Student: How can a binder cover a site that mixes greasy side chains with charged and polar loops, without leaving polar groups unpaired? The target is a DUF4352 domain-containing protein from Paenibacillus.

Target: MSGRLMTLNMLLLFLLTSCSAWSGGENTERPPVTVLADGSEIPATVRTADDGESDQEDRQAQYRVLMEQIEEADIPYIRLGETVEIHLGEENRAHYELTDVILLPDGSYKYKMPDNGPETVMISEGSGSFELGMNPAAFLSSNTADYEPGATVRGFRLSGLSGGAQQEIFFVLRTDAGSIGPSL

Starting minibinder: GTLKIILKVIINKVKDDGKGVEEIELIYEIEEDIEISKESPEPRERFYKLIGRELAKKYGLADDVLIYYDPETNILNINESEESAKKRRR

The predicted pose of the binder on its target:
């Protein structure tokens, strides 16, 4: 048995341990929540509160934080009809309320509009998904530039109970206003 | 200049037991450039029908709801009939 073979095995084990430590994050934890669409990870933040859901001011603050961390050109472009996947990192079974708003580039709401809706996402075994559909408010714009591909910035909030506490997941993406927009 | 417009959407959904109608009210506040708003009312009215169909879908109404925009009140009405609701309950 050569010492080079043992050295190689110990080096491989060291590299694997280093990768695990970084991904594990015992003291500096990555959010347990991952949002994916079209092979892209969607930037997200998680809020947990024992006193209930966020109010409007808190929600807008979450979207602003996300938008400040992401340059406009780096906001993921996801086409309508794509599946958005949510992975909570822990087994949970609940219906999460899905909220869907249209944002300005600074993370504020483009319109004063309903920011709660009838849609839910069933989370089962720590995962759920939804199909990215139109937000009907996107058709309220009279500005033709808002109908260009990827011109609509959407803010999403998933809200549900996890371990008896309110969990809210915020993420942003850009997409098309609709399948058929005004031309010229 | 900026013009603020308030659009009210009234959704009348037949209740799950088929007895009566649930009314859902949505309020949108829209800011538009005055010059763009005066170019053509036709594109906005066309979009109101599209908005109505998407909202009906989002709120679980039947595919064949009646969509009516009243320009005097700026209200978009989305009405489900009892016959249409029977189809979606199957």
């Amino acid at each position: 048995m050569s010492g080079r073979l043992m050295t190689l095995n110990m080096l491989l084990l060291f590299l694997l341990t280093s990768c695990s430590a970084w991904s594990g994050g015992e003291n500096t934890e990555r959010p347990p929540v991952t949002v994916l669409a079209d092979g892209s990870e969607i930037p997200a933040t998680v809020r947990t509160a024992d006193d209930g859901e966020s109010d409007q001011e808190d929600r807008q603050a979450q979207y602003r934080v996300l938008m400040e961390q992401i340059e406009e050109a780096d906001i993921p472009y996801i086409r309508l009809g794509e599946t958005v996947e949510i992975h909570l990192g822990e087994e949970n079974r609940a219906h999460y309320e899905l909220t869907d708003v249209i944002l300005l580039p600074d993370g504020s709401y483009k319109y004063k509009m309903p920011d709660n809706g009838p849609e839910t996402v069933m989370i089962s075994e720590g995962s759920g998904s939804f199909e990215l559909g139109m937000n009907p408010a996107a058709f309220l714009s009279s500005n033709t530039a808002d109908y260009e591909p990827g011109a609509t910035v959407r803010g999403f909030r998933l809200s549900g109970l996890s371990g008896g506490a309110q969990q809210e997941i915020f993420f942003v993406l850009r997409t098309d206003a609709g399948s058929i927009g005004p031309s010229l | 200049g900026t013009l603020k417009i308030i659009l009210k959407v009234i959704i009348n959904k037949v209740k799950d037991d088929g007895k009566g109608v649930e009314e859902i009210e949505l309020i949108y506040e829209i800011e538009e450039d005055i010059e763009i708003s005066k170019e053509s009312p036709e594109p906005r009215e066309r979009f109101y029908k599209l908005i109505g169909r998407e909202l009906a879908k989002k709120y679980g109404l039947a595919d064949d709801v009646l969509i009516y925009y009243d320009p005097e009140t700026n209200i978009l009405n989305i009405n489900e009939s009892e016959e249409s609701a029977k189809k979606r309950r199957r």

Tutor: We can compare each change with the reference, the best design so far. All structures and binding outcomes here are computed predictions, not measurements. The binder has 90 residues, so any higher residue number belongs to the target.

Student: The first step puts lysine in place of Tyr28, which sits on the binder's second strand against target Met113, Pro114, Ala137 and Leu140. What happens?

Tutor: Predicted binding is greatly reduced, and no reliable bound arrangement emerges. A flexible, charged chain is probably a poor substitute for a broad ring on this nonpolar patch.

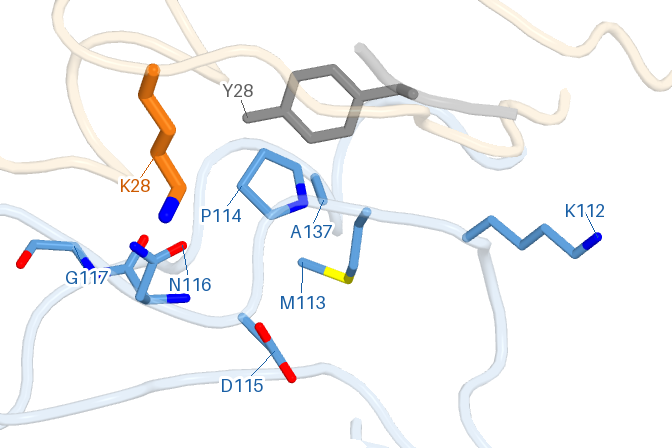
Lysine (orange) in place of Tyr28 (gray), overlaid on the reference pose, with target residues including Met113, Pro114 and Ala137 in blue. In every panel, a dashed line is a polar contact in that particular model; a bond that most other predictions lack is treated as absent in the text.

Student: And valine in place of Tyr28, against that same patch?

Tutor: That is also a large predicted loss, with the binder's placement uncertain. Being nonpolar seems insufficient, since valine lacks the ring's reach.

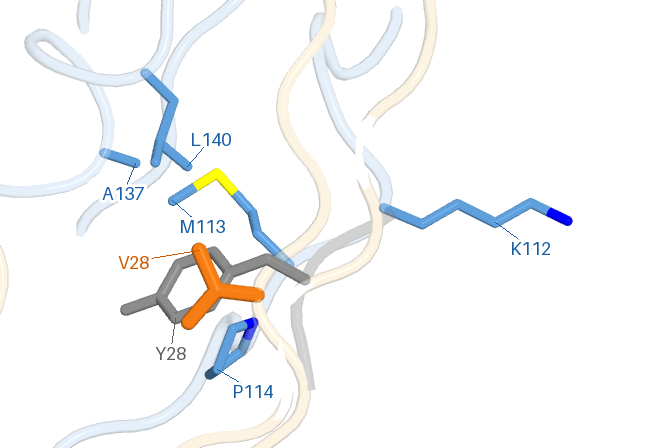
Valine in place of Tyr28, overlaid on the reference pose near target Met113, Pro114 and Leu140.

Student: What about alanine in place of Phe47, which touches target Phe139 and Pro182 from the second helix?

Tutor: Predicted binding is essentially unchanged, so the start remains the reference. Alanine only grazes Phe139, suggesting that the ring contributes little despite its contacts.

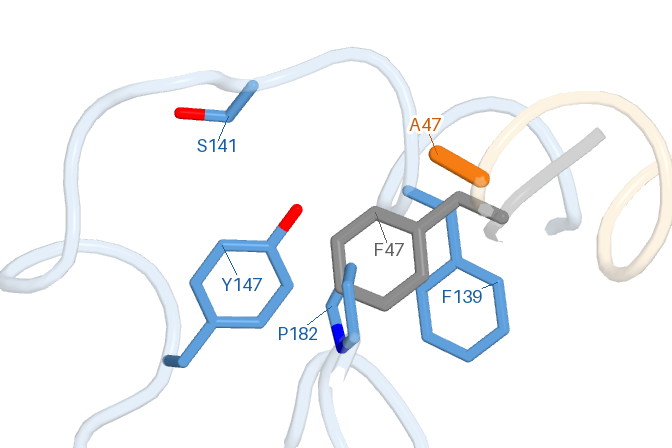
Alanine in place of Phe47, near target Phe139, Tyr147 and Pro182.

Student: On the first strand, Leu7 rests against target Leu140. How does valine in place of Leu7 fare?

Tutor: It is predicted to bind far more weakly, with no dependable pose. The shorter side chain may fall short of Leu140 or loosen the binder's own packing.

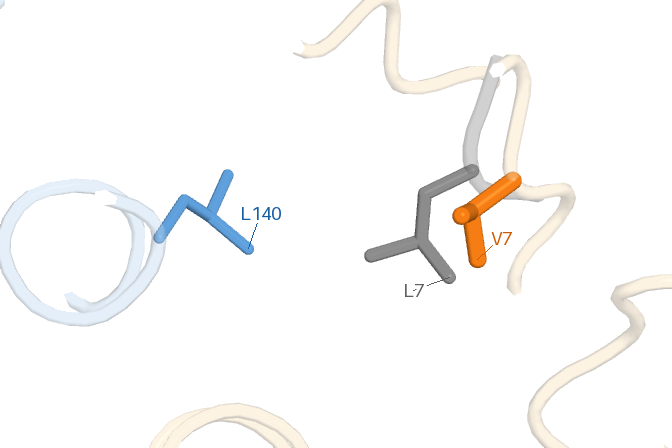
Valine in place of Leu7, overlaid on the reference pose beside target Leu140.

Student: And tryptophan in place of Leu26, the second-strand residue lying against target Pro114?

Tutor: That is predicted to weaken binding sharply, and the complex becomes uncertain. The double ring may be too bulky for the space leucine fills.

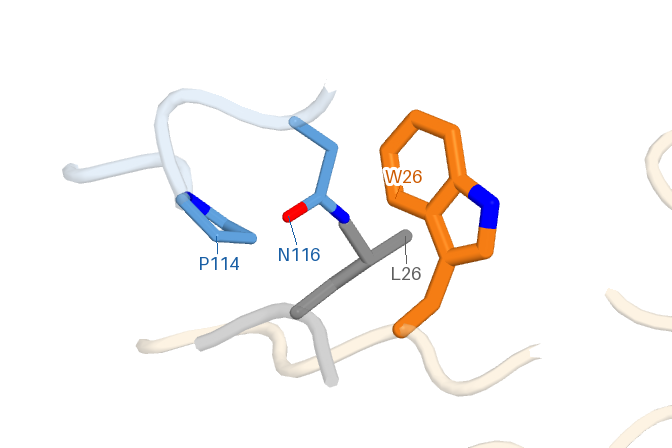
Tryptophan in place of Leu26, near target Pro114 and Asn116.

Student: Pro43, in the binder's second helix, has no consistent target contact. What does arginine in place of Pro43 do?

Tutor: Predicted binding is improved, and this becomes the reference. Arg43 hydrogen-bonds to the backbone of target Ser141. Its length probably brings hydrogen-bond donors to a loop that proline cannot reach.

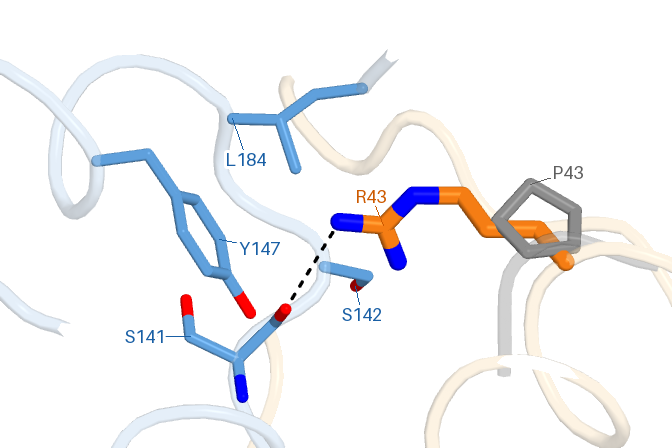
Arginine in place of Pro43, near target Ser141, Ser142 and Leu184.

Student: In that helix, Ile51 meets target Pro136, Phe139 and Leu140. What about methionine in place of Ile51?

Tutor: It gives a predicted gain and is carried forward. Met51 touches the same residues, while binder Ile36 picks up contact with target Ser142. A flexible, unbranched chain may settle better against this nonpolar helix surface.

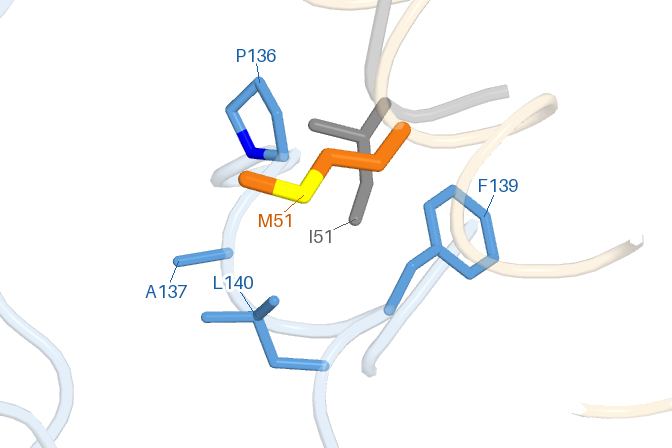
Methionine in place of Ile51, beside target Pro136, Phe139 and Leu140.

Student: The next step puts tyrosine in place of Ile27, a second-strand residue that only brushes target Lys112, Met113 and Pro114. What follows?

Tutor: Predicted binding stays about level, and Ile27 stays. Tyrosine makes the same glancing contacts, probably because this side of the strand faces mostly away from the target.

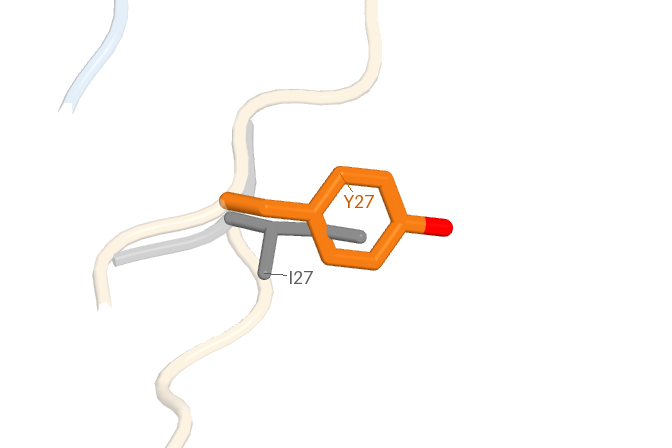
Tyrosine in place of Ile27, with no target residue close enough to show.

Student: What of phenylalanine in place of Met51, which lies against target Pro136, Phe139 and Leu140?

Tutor: The predicted loss is large, so methionine remains. The ring trades Phe139 for target Ala137, and binder Leu55 loses contact with Pro136. A rigid ring may disturb the neighbouring packing in a way that isoleucine and methionine do not.

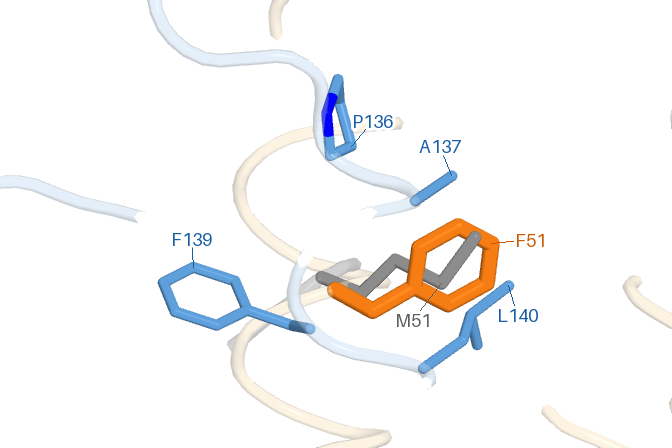
Phenylalanine in place of Met51, beside target Pro136, Ala137, Phe139 and Leu140.

Student: And isoleucine in place of Tyr28, whose ring still covers target Met113, Pro114, Ala137 and Leu140?

Tutor: That variant is predicted to bind more weakly and is set aside. Isoleucine retains only Met113 and Leu140, and binder Leu26 loses Pro114. Together with lysine and valine, this suggests that the patch needs a broad, largely nonpolar side chain.

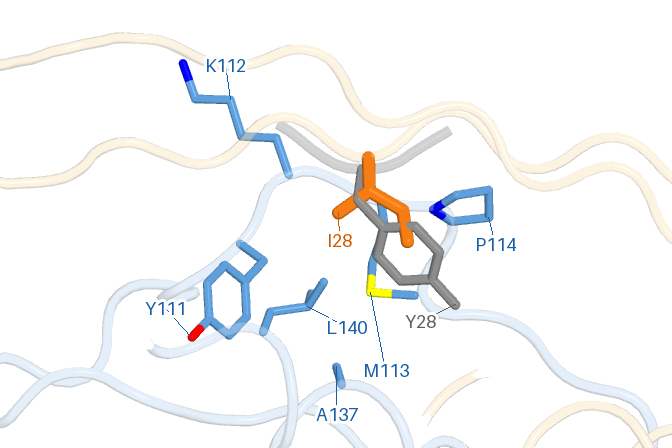
Isoleucine in place of Tyr28, near target Met113, Pro114, Ala137 and Leu140.

Student: In the binder's first helix, Ile36 contacts target Ser142 and Asn143. How about valine in place of Ile36?

Tutor: There is no clear predicted gain or loss, so the reference holds. Valine keeps only Asn143, but binder Ser37 and the backbone of Lys38 form hydrogen bonds with Ser142, and Lys38 touches target Thr144. These may offset the lost contact.

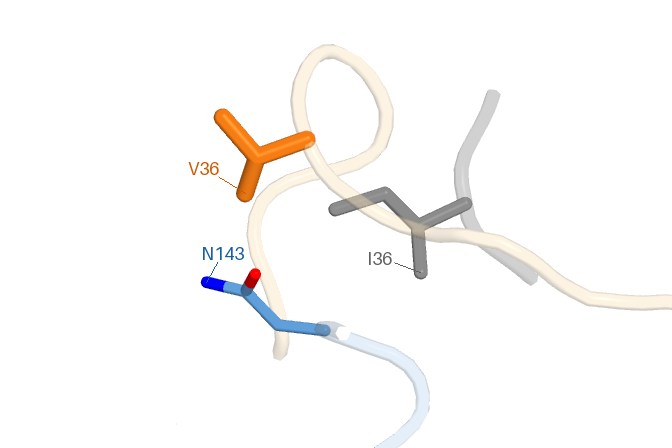
Valine in place of Ile36 near target Asn143, with the reference binder overlaid on the new pose.

Student: What happens with aspartate in place of Leu55, which leans on target Pro136 from the second helix?

Tutor: Predicted binding drops steeply, leaving no trustworthy pose, and leucine is retained. Burying a carboxylate against proline's nonpolar ring would likely strip away its water without supplying a partner.

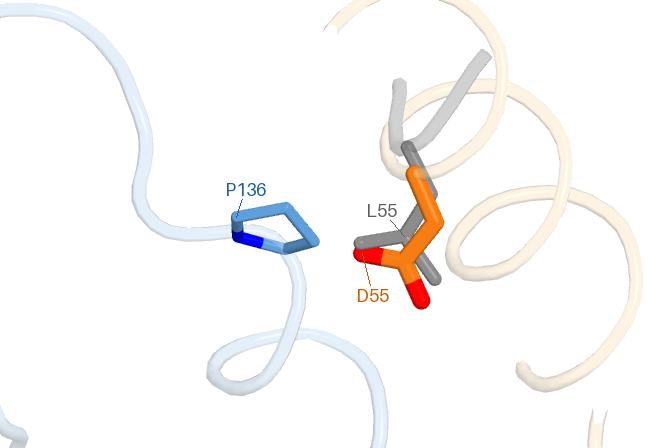
Aspartate in place of Leu55, beside target Pro136.

Student: Binder Phe47 now touches target Phe139 and Tyr147. What about arginine in place of Phe47?

Tutor: This is predicted to strengthen binding and becomes the reference. Arg47 hydrogen-bonds to the backbone of target Phe139, Leu140 and Ser141, and lies against Ser141, Ser142 and Leu184. Binder Arg43 gains packing and a hydrogen bond with Leu184, and Leu50 reaches target Ile180, although binder Tyr48 loses Leu140. Since alanine here makes little difference in the starting design, the gain probably comes from arginine pairing with backbone carbonyls more than from removing the ring.

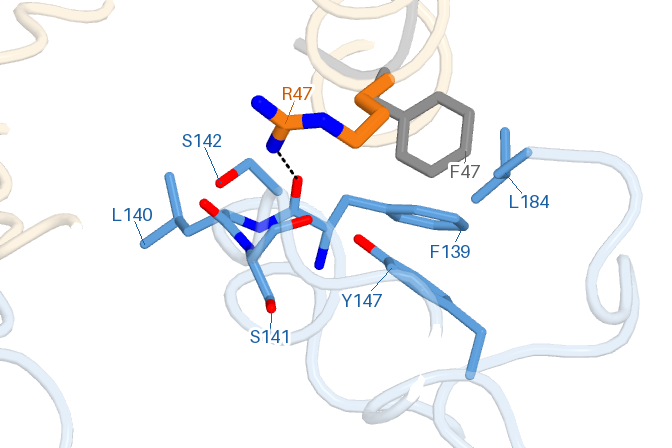
Arginine in place of Phe47, near target Phe139, Leu140, Ser141 and Leu184.

Student: And tyrosine in place of Ile36, which sits against target Ser142 and Asn143?

Tutor: Predicted binding is much the same, so isoleucine stays. Tyrosine touches only Asn143, and binder Leu50 loses Ile180. The position appears tolerant of both smaller and larger side chains.

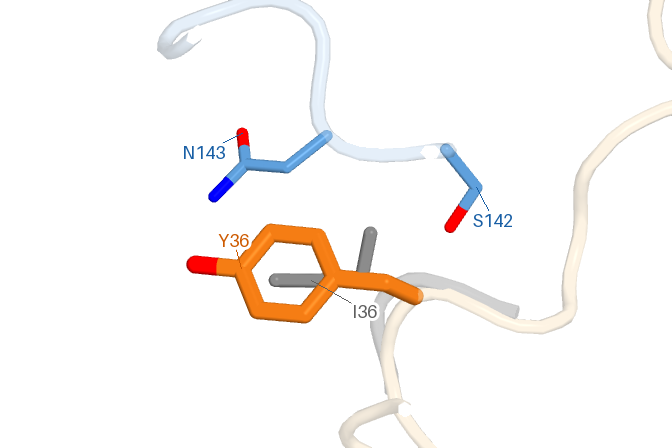
Tyrosine in place of Ile36, beside target Ser142 and Asn143.

Student: What comes of valine in place of Ile27, which now skims target Lys112 and Pro114?

Tutor: Predicted binding hardly moves, and the change is not kept. Valine grazes Lys112 and Met113. Binder Arg43 loses its hydrogen bond to Leu184 and Arg47 its packing there, hinting that those particular contacts are dispensable.

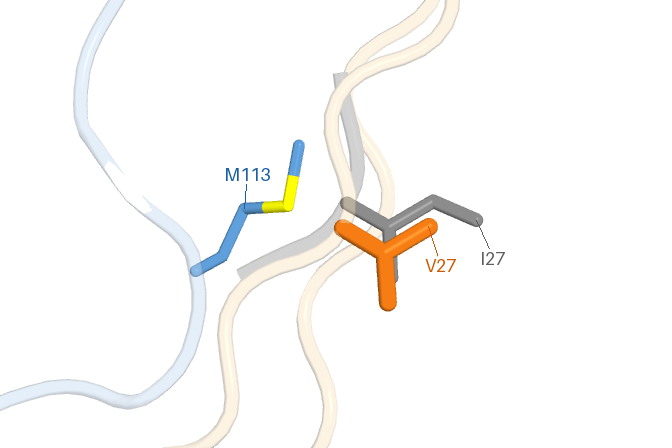
Valine in place of Ile27, near target Met113.

Student: Which design comes out best overall?

Tutor: The one carrying Arg43, Arg47 and Met51, which is predicted to bind far more tightly than the start and has a confidently modelled interface.

Its sequence: GTLKIILKVIINKVKDDGKGVEEIELIYEIEEDIEISKESPERRERRYKLMGRELAKKYGLADDVLIYYDPETNILNINESEESAKKRRR

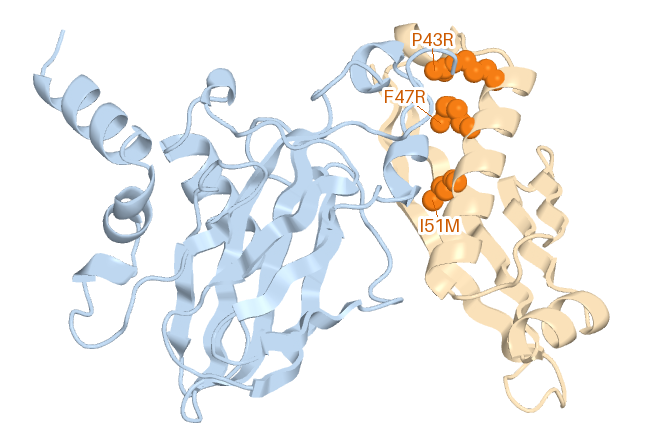
The final complex, with the target pale blue, the binder pale orange and the side chains that differ from the start as orange spheres.

Student: So what does this target want from a binder?

Tutor: The predictions favor closely fitted nonpolar packing around target Pro114, Pro136 and Leu140. On the binder, that means tyrosine's broad ring at 28, flexible methionine at 51 and leucines at 7, 26 and 55. Beside this patch, they favor long hydrogen-bond donors, the arginines at 43 and 47, reaching the target backbone from Phe139 to Ser142. Binder Glu29 also makes a modelled backbone hydrogen bond and a salt bridge with target Lys112, though no step tests their value.

Binder positions 27 and 36 tolerate the changes tried. The predictions argue against charge at 28 or 55, smaller side chains at 7 or 28, and bulky rings at 26 or 51.